User: A cysteine sits among charged and small nonpolar residues on a helix of my target, a DUF3293 domain-containing protein from Betaproteobacteria. What suits this site?

The target sequence: MSRAAMEAAFLATTYRVETPERSFDLRIGVASAGFDEFLCRQAVSLGKPAAAGPAGAAIGWGIVTAYNPGERLSEHQNEIRQRRLRERIAASAGACFAASNLPDADAHWPVEPSYLVLPVDEQRLAALGREFCQLAVVYGETGLAPRLLWL

The starting 84-residue minibinder: SKAEKLLEILAILVATEAERQLRENGKGLTKEEQEEIIKKIKENMERDPKPLYQEAEDLGYKVKIELSFEGDEIKQEVSLEPIN

Predicted complex (target, then binder):
């Protein structure tokens, strides 16, 4: 599959994040005011002060899965990998929320469980995705549309 | 306190929306364009983070947002006023 075809599939995917207050349906390239509010609440809750004013309180976040690293795996193999990913995330400071990667209805790709992780910078997210041999991850920052980060 | 946390969240959201508007509209704006952007920021704050406005009201406050341009930058003052 070409890089362009893979990118189109990622862009057509809905990333559904479940939080205790509500779910969010995120799309690459689409800003979400509701999700920005959630991110701001997380920044305040985590004690990330606006030391340089409110603009300095923005946080980075990512959506990552261990499922299907460049190839389709059995559900059992994917579950083992996803548990390892959860353990890696839990070893880090921050927050983790369950998510689901919902491909376009016409796509030939399965629904994959994933995690929203925050705070995280682009470099740390990329390293995590590479550890689990992923082709790409979703990265975002408060106030910006999410983008695809090729690994 | 709850009110202090709420004010902090509101201030961050106003700054986030202001930065989005500046990014989308560029620099060298006319006075009329600046006024329209300020209006749009306030409208978006009232619509999109409506639960935060309701939280302020439940605590006995009205949200007050003051915005102005200083060159190509937006200066903000966000406060909670007691409801009387």
């Amino acid at each position: 599959m070409s890089r362009a075809a893979m990118e189109a599939a990622f862009l057509a995917t809905t990333y559904r994040v479940e939080t205790p207050e509500r779910s969010f349906d995120l799309r690459i390239g689409v800003a979400s005011a509701g999700f920005d509010e959630f991110l701001c609440r997380q920044a305040v809750s985590l004690g990330k002060p606006a030391a340089a004013g409110p603009a300095g309180a923005a946080i980075g976040w990512g959506i990552v899965t261990a499922y299907n690293p460049g190839e389709r795996l059995s559900e059992h193999q994917n579950e083992i990998r996803q548990r390892r990913l959860r353990e890696r995330i839990a070893a880090s400071a921050g927050a983790c929320f369950a998510a689901s990667n919902l491909p376009d209805a016409d796509a030939h790709w399965p629904v994959e469980p994933s995690y929203l992780v925050l705070p995280v910078d682009e470099q740390r997210l990329a390293a995590l995705g590479r550890e689990f041999c992923q082709l790409a991850v979703v990265y975002g920052e408060t106030g910006l549309a999410p983008r695809l980060l090729w690994l | 306190s709850k009110a202090e946390k709420l004010l902090e969240i509101l201030a961050i959201l106003v700054a986030t929306e202001a930065e989005r508007q500046l990014r989308e509209n560029g620099k060298g704006l006319t006075k009329e364009e600046q006024e329209e952007i300020i209006k749009k920021i306030k409208e978006n704050m009232e619509r999109d983070p409506k639960p935060l406005y309701q939280e302020a009201e439940d605590l006995g406050y009205k949200v007050k947002i003051e915005l102005s341009f200083e060159g190509d930058e937006i200066k903000q003052e966000v406060s909670l006023e007691p409801i009387n």

Advisor: That cysteine, Cys40, meets Ile12 and Leu13 on the binder's first helix, while the binder's third helix reaches target Glu37 and Arg41. All structures and binding outcomes here are computed, not measured. Each round makes replacements in the parent sequence, the best design so far.

User: Are Glu8 to Leu and Arg23 to Val predicted to strengthen or weaken binding?

Advisor: They are predicted to weaken it. In the parent's first helix, Glu8 rests against target Val44 and Arg23 grazes target Gly143 and Leu144. The variant has no reliable placement, so contacts cannot show which replacement is responsible.

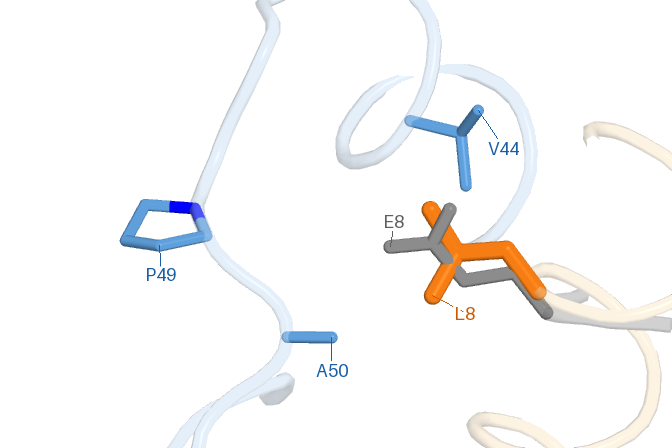
Glu8 to Leu, with the old side chain gray, the new one orange, and target Val44, Pro49 and Ala50 blue. Here and below, any dashes link polar atoms that lie close in one sampled model; only those that persist from model to model count as bonds in the text.

User: Is binding lost with Ala11 to Tyr and Pro49 to His in the binder?

Advisor: No, predicted binding improves, and both carry forward. Binder residue 11 trades target Pro54 for Ala50. In a binder loop, proline only brushes target Glu37, whereas histidine hydrogen-bonds to it and touches target Ala33. A donor plausibly suits that carboxylate, though either replacement could supply the gain.

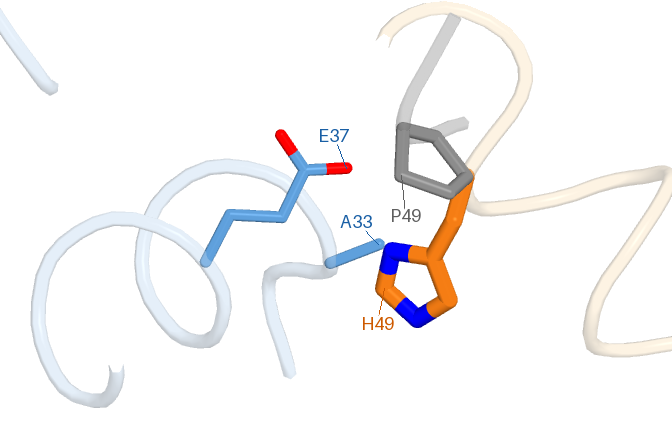
Binder Pro49 to His, beside target Ala33 and Glu37.

User: How does Ile12 to Glu fare against the parent sequence?

Advisor: It fares far worse in the predictions. The binder's isoleucine lies against target Cys40 and Ala57, and the variant finds no dependable pose. Burying a charge in this nonpolar patch is probably costly.

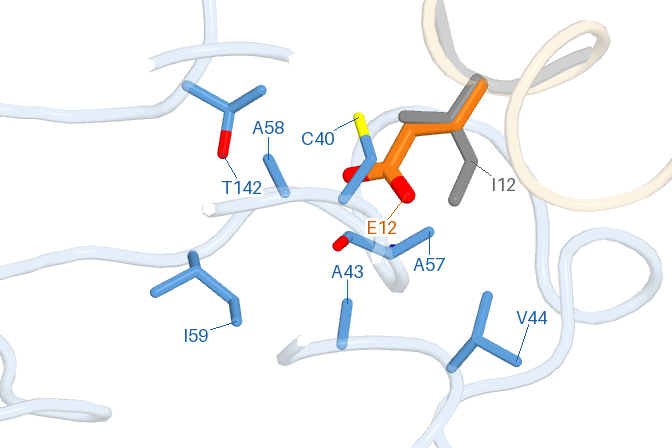
Ile12 to Glu, overlaid on the parent's pose, near target Cys40, Val44, Ala57 and Ile59.

User: With Glu8 to Gln and Ile12 to Tyr, does the binder hold more tightly?

Advisor: Yes, it is predicted to, and both are kept. Binder Tyr12 retains target Cys40 and Ala57, adds Ala43 and Val44, and hydrogen-bonds to the Lys48 backbone. Binder Gln8 loosens the contact with target Val44. The ring may fill the patch more fully, but its effect is not isolated.

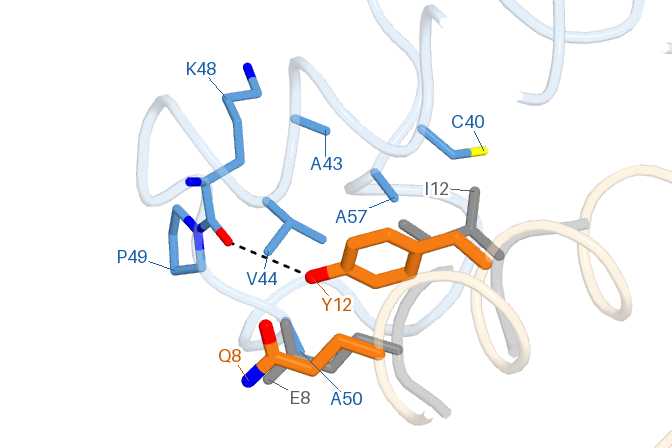
Ile12 to Tyr and Glu8 to Gln, with target Cys40, Ala43, Val44, Lys48 and Ala57.

User: Is the variant with Arg23 to Ala and Glu55 to Asp worse at binding?

Advisor: Yes, it is predicted to be worse. Binder Arg23 hydrogen-bonds to the target's Gly143 backbone and leans on Leu144, while Glu55, on the third helix, skims target Arg41. Neither replacement holds a lasting contact, probably for lack of reach.

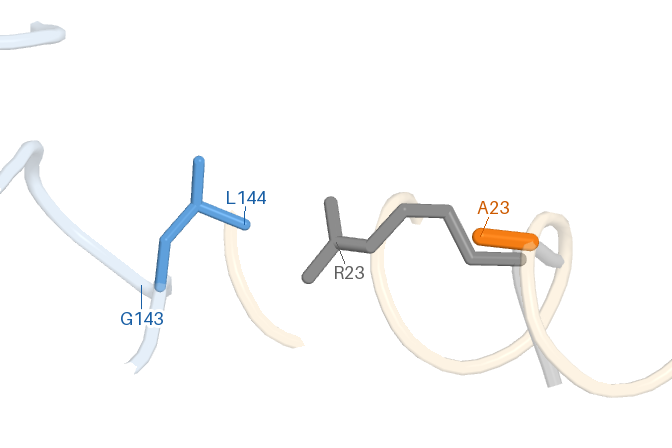
Arg23 to Ala, with target Gly143 and Leu144.

User: Do Leu13 to Phe and Leu52 to Pro strengthen or weaken binding?

Advisor: They are predicted to weaken it greatly, leaving no trustworthy pose. Both binder leucines touch target Glu37, and Leu13 also meets target Cys40. Proline may disrupt the third helix, or phenylalanine may crowd the interface.

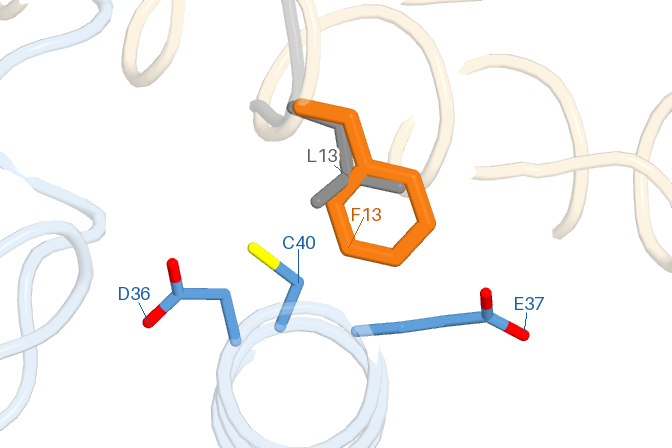
Leu13 to Phe, overlaid on the parent's pose, with target Asp36, Glu37 and Cys40.

User: Is binding lost with His49 to Glu?

Advisor: Yes, predicted binding declines sharply. The binder's histidine touches target Ala33 and hydrogen-bonds to Glu37, whereas the variant cannot be placed with confidence. Repulsion between the two glutamates is a likely cause.

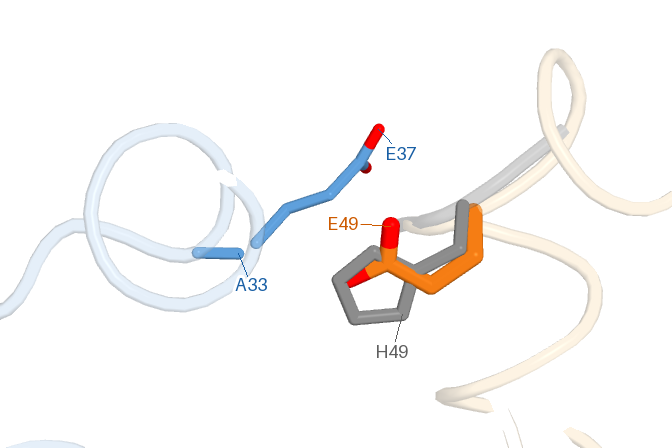
His49 to Glu, overlaid on the parent's pose, with target Ala33 and Glu37.

User: How does Pro51 to Ser compare with the parent sequence?

Advisor: It is predicted to fare better and becomes the parent. The proline, in the binder's third helix, has no stable target contact, and serine only grazes target Glu37. Binder Glu55, however, gains a salt bridge to target Arg41, so removing proline may let this helix settle more favorably.

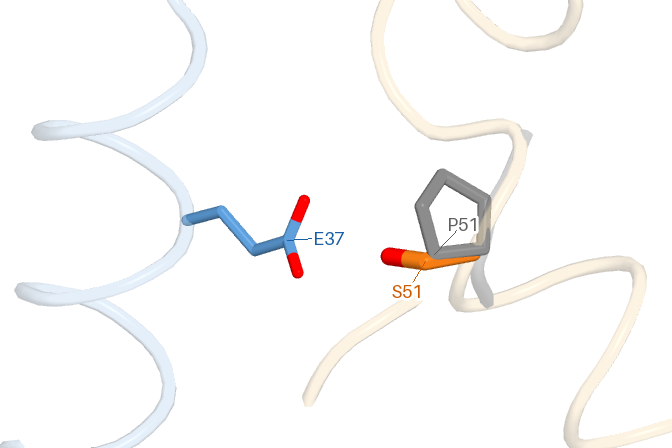
Pro51 to Ser, with target Glu37.

User: Do Tyr12 to Phe and His49 to Leu give tighter binding?

Advisor: No, modelled binding is much weaker. Binder Phe12 still covers the patch around target Cys40 but lacks tyrosine's hydrogen bonds to the target backbone at Lys48 and Pro49. Binder Leu49 gives up target Ala33 and the hydrogen bond to Glu37. Either loss could matter.

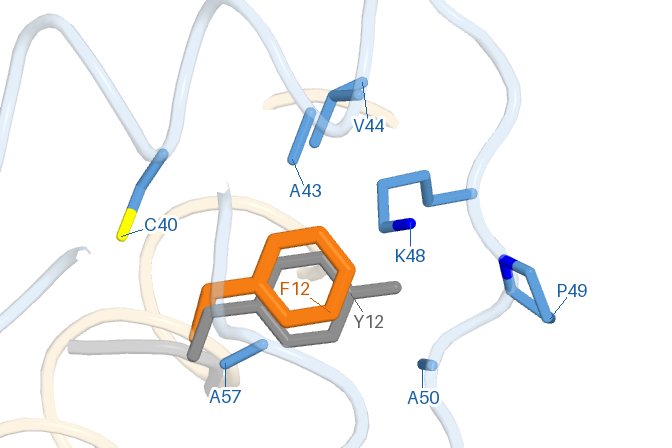
Tyr12 to Phe, with target Cys40, Val44, Lys48 and Pro49.

User: Is binding worse with Arg23 to Leu and Gln76 to Gly?

Advisor: Yes, it is computed to be far worse. Leucine cannot make the arginine's hydrogen bond to target Gly143. Gln76, on the binder's second strand, has only a faint contact with target Pro54 to lose, but glycine could also destabilize that strand.

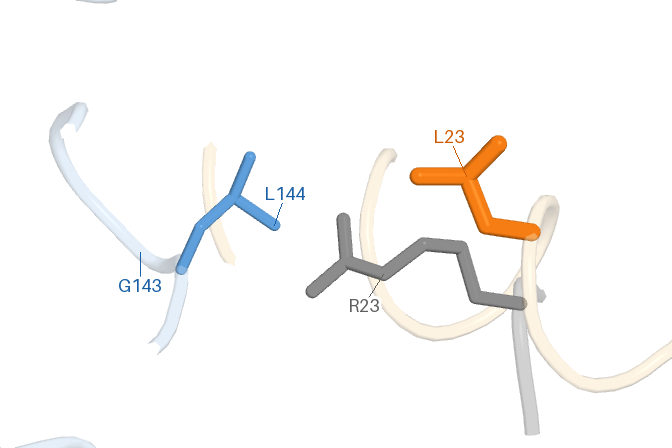
Arg23 to Leu, with target Gly143 and Leu144.

User: Does Tyr11 to Ile strengthen or weaken binding?

Advisor: Neither; predicted binding stays about the same, so the parent stands. Binder residue 11 shifts from target Pro54 to Ala50, and binder Ala15 also leaves Pro54, while its neighbors Ile9 and Tyr12 gain packing. The ring at position 11 seems dispensable.

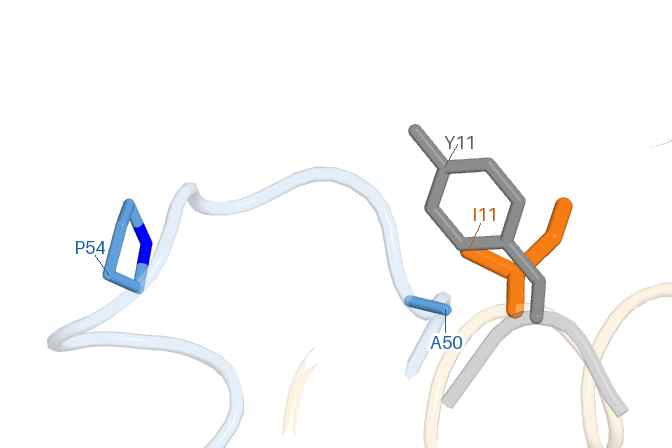
Tyr11 to Ile, with target Ala50 and Pro54.

User: Is binding lost with Tyr12 to Leu and His49 to Asn?

Advisor: No, it is predicted to hold about level, and the parent stays. Binder Leu12 keeps target Cys40, Ala50 and Ala57 without the backbone hydrogen bonds, and binder Asn49 merely brushes target Glu37. The contacts do not explain why these losses cost so little.

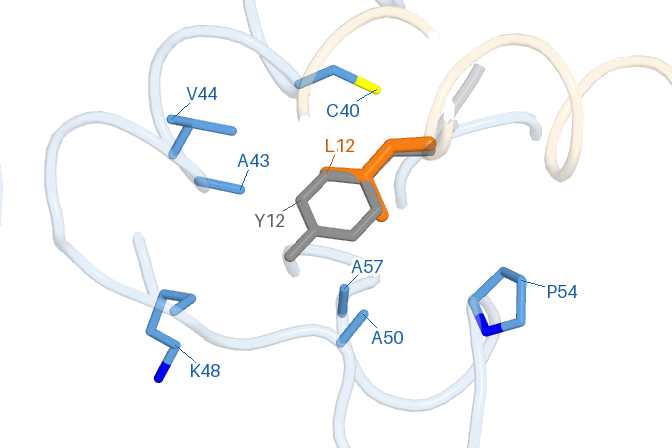
Tyr12 to Leu, with target Cys40, Lys48, Ala50 and Ala57.

User: How do Tyr11 to Ile and Glu19 to Arg fare together?

Advisor: They fare better in the predictions, and both carry forward. On the binder's first helix, Glu19 has no steady partner, but arginine hydrogen-bonds to the target's Gly56 backbone and rests on Ala58. Binder Ile11 again moves to target Ala50, whose backbone now bonds to binder Gln8. Since Tyr11 to Ile alone is neutral, arginine probably supplies the gain.

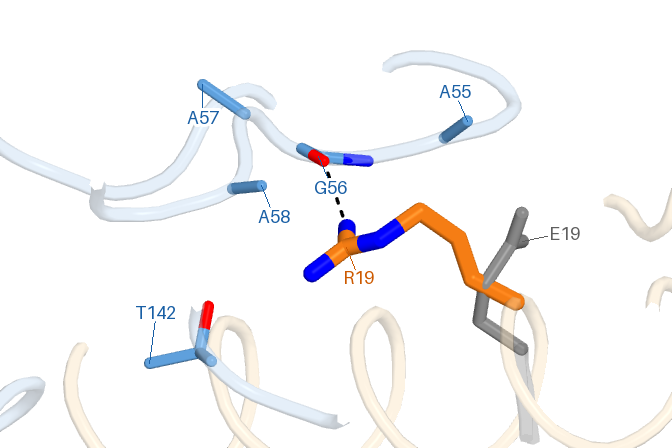
Glu19 to Arg, with target Gly56, Ala57, Ala58 and Thr142.

User: Is binding tighter with Ser51 to Asn and Ile74 to Trp?

Advisor: No, it is expected to be weaker. Both turn glancing contacts into closer ones: binder Asn51 hydrogen-bonds to target Glu37, and Trp74, on the second strand, presses on target Pro54. Yet binder Arg19 leaves target Gly56 and Ala58 for a salt bridge with Glu141. That shift may outweigh the added contacts.

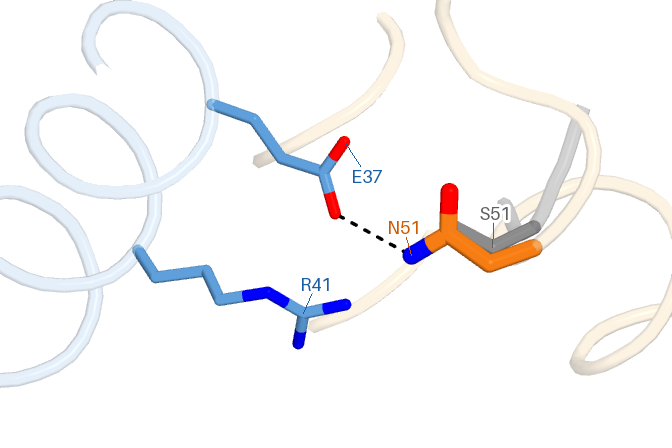
Ser51 to Asn, with target Glu37 and Arg41.

User: Is the variant with Arg23 to Trp and Leu52 to Lys worse than the parent sequence?

Advisor: Yes, predicted binding is far worse. Binder Trp23 keeps target Leu144 but loses the bond to Gly143. Binder Lys52 adds a salt bridge to the existing contact with target Glu37, but sits near target Arg41, which may repel it. Binder Arg19 also loses its bond to target Gly56.

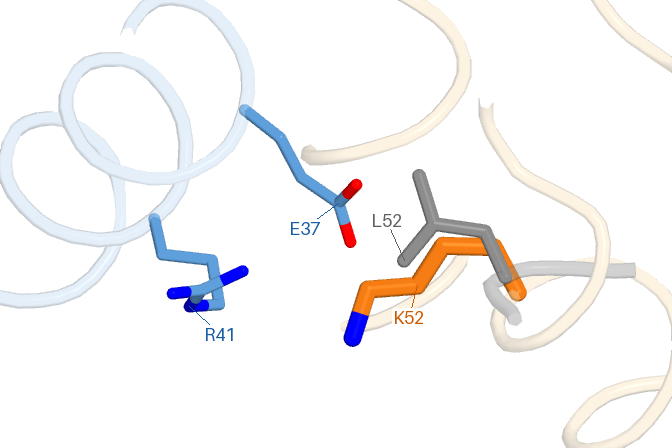
Leu52 to Lys, with target Glu37 and Arg41.

User: Do Ile9 to Val and Tyr12 to Leu strengthen or weaken binding?

Advisor: Neither; predicted binding is essentially unchanged, and the parent remains. Like isoleucine, binder Val9 touches target Cys40, Arg41 and Val44. Binder Leu12 keeps target Cys40 and Ala50 but sheds the tyrosine's wider packing and its bond to target Lys48, again suggesting that this bond is optional.

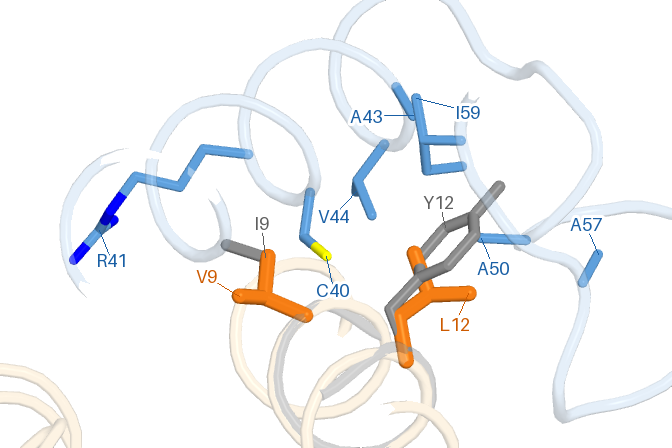
Tyr12 to Leu and Ile9 to Val, with target Cys40, Arg41, Val44 and Ala50.

User: Which design comes out best overall?

Advisor: The best is this sequence: SKAEKLLQILIYLVATEARRQLRENGKGLTKEEQEEIIKKIKENMERDHKSLYQEAEDLGYKVKIELSFEGDEIKQEVSLEPIN

Relative to the start, it carries Glu8 to Gln, Ala11 to Ile, Ile12 to Tyr, Glu19 to Arg, Pro49 to His and Pro51 to Ser. It is predicted to bind far better, with a confidently modelled interface.

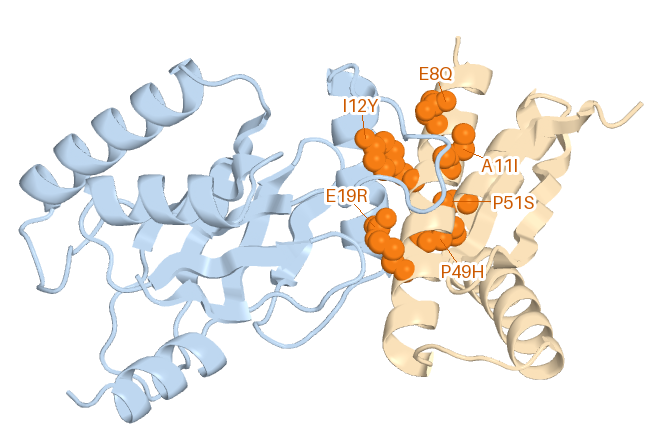
The whole final complex, with the target pale blue, the binder pale orange and side chains that differ from the start as orange spheres.

User: What does this target want from a binder?

Advisor: The predictions favor hydrophobic side chains at binder positions 9, 12 and 13, around target Cys40. Tyrosine serves at 12, though both variants with leucine there do about as well. Further along that helix, they favor arginines at 19 and 23, long donors that reach the target backbone at Gly56 and Gly143. Facing target Glu37 and Arg41, they favor binder His49, Ser51, Leu52 and Glu55.

The clearest thing to avoid is glutamate at binder position 12 or 49. Replacing Arg23, putting leucine at 49, or putting proline or lysine at 52 also looks unfavorable, although each appears only alongside another replacement.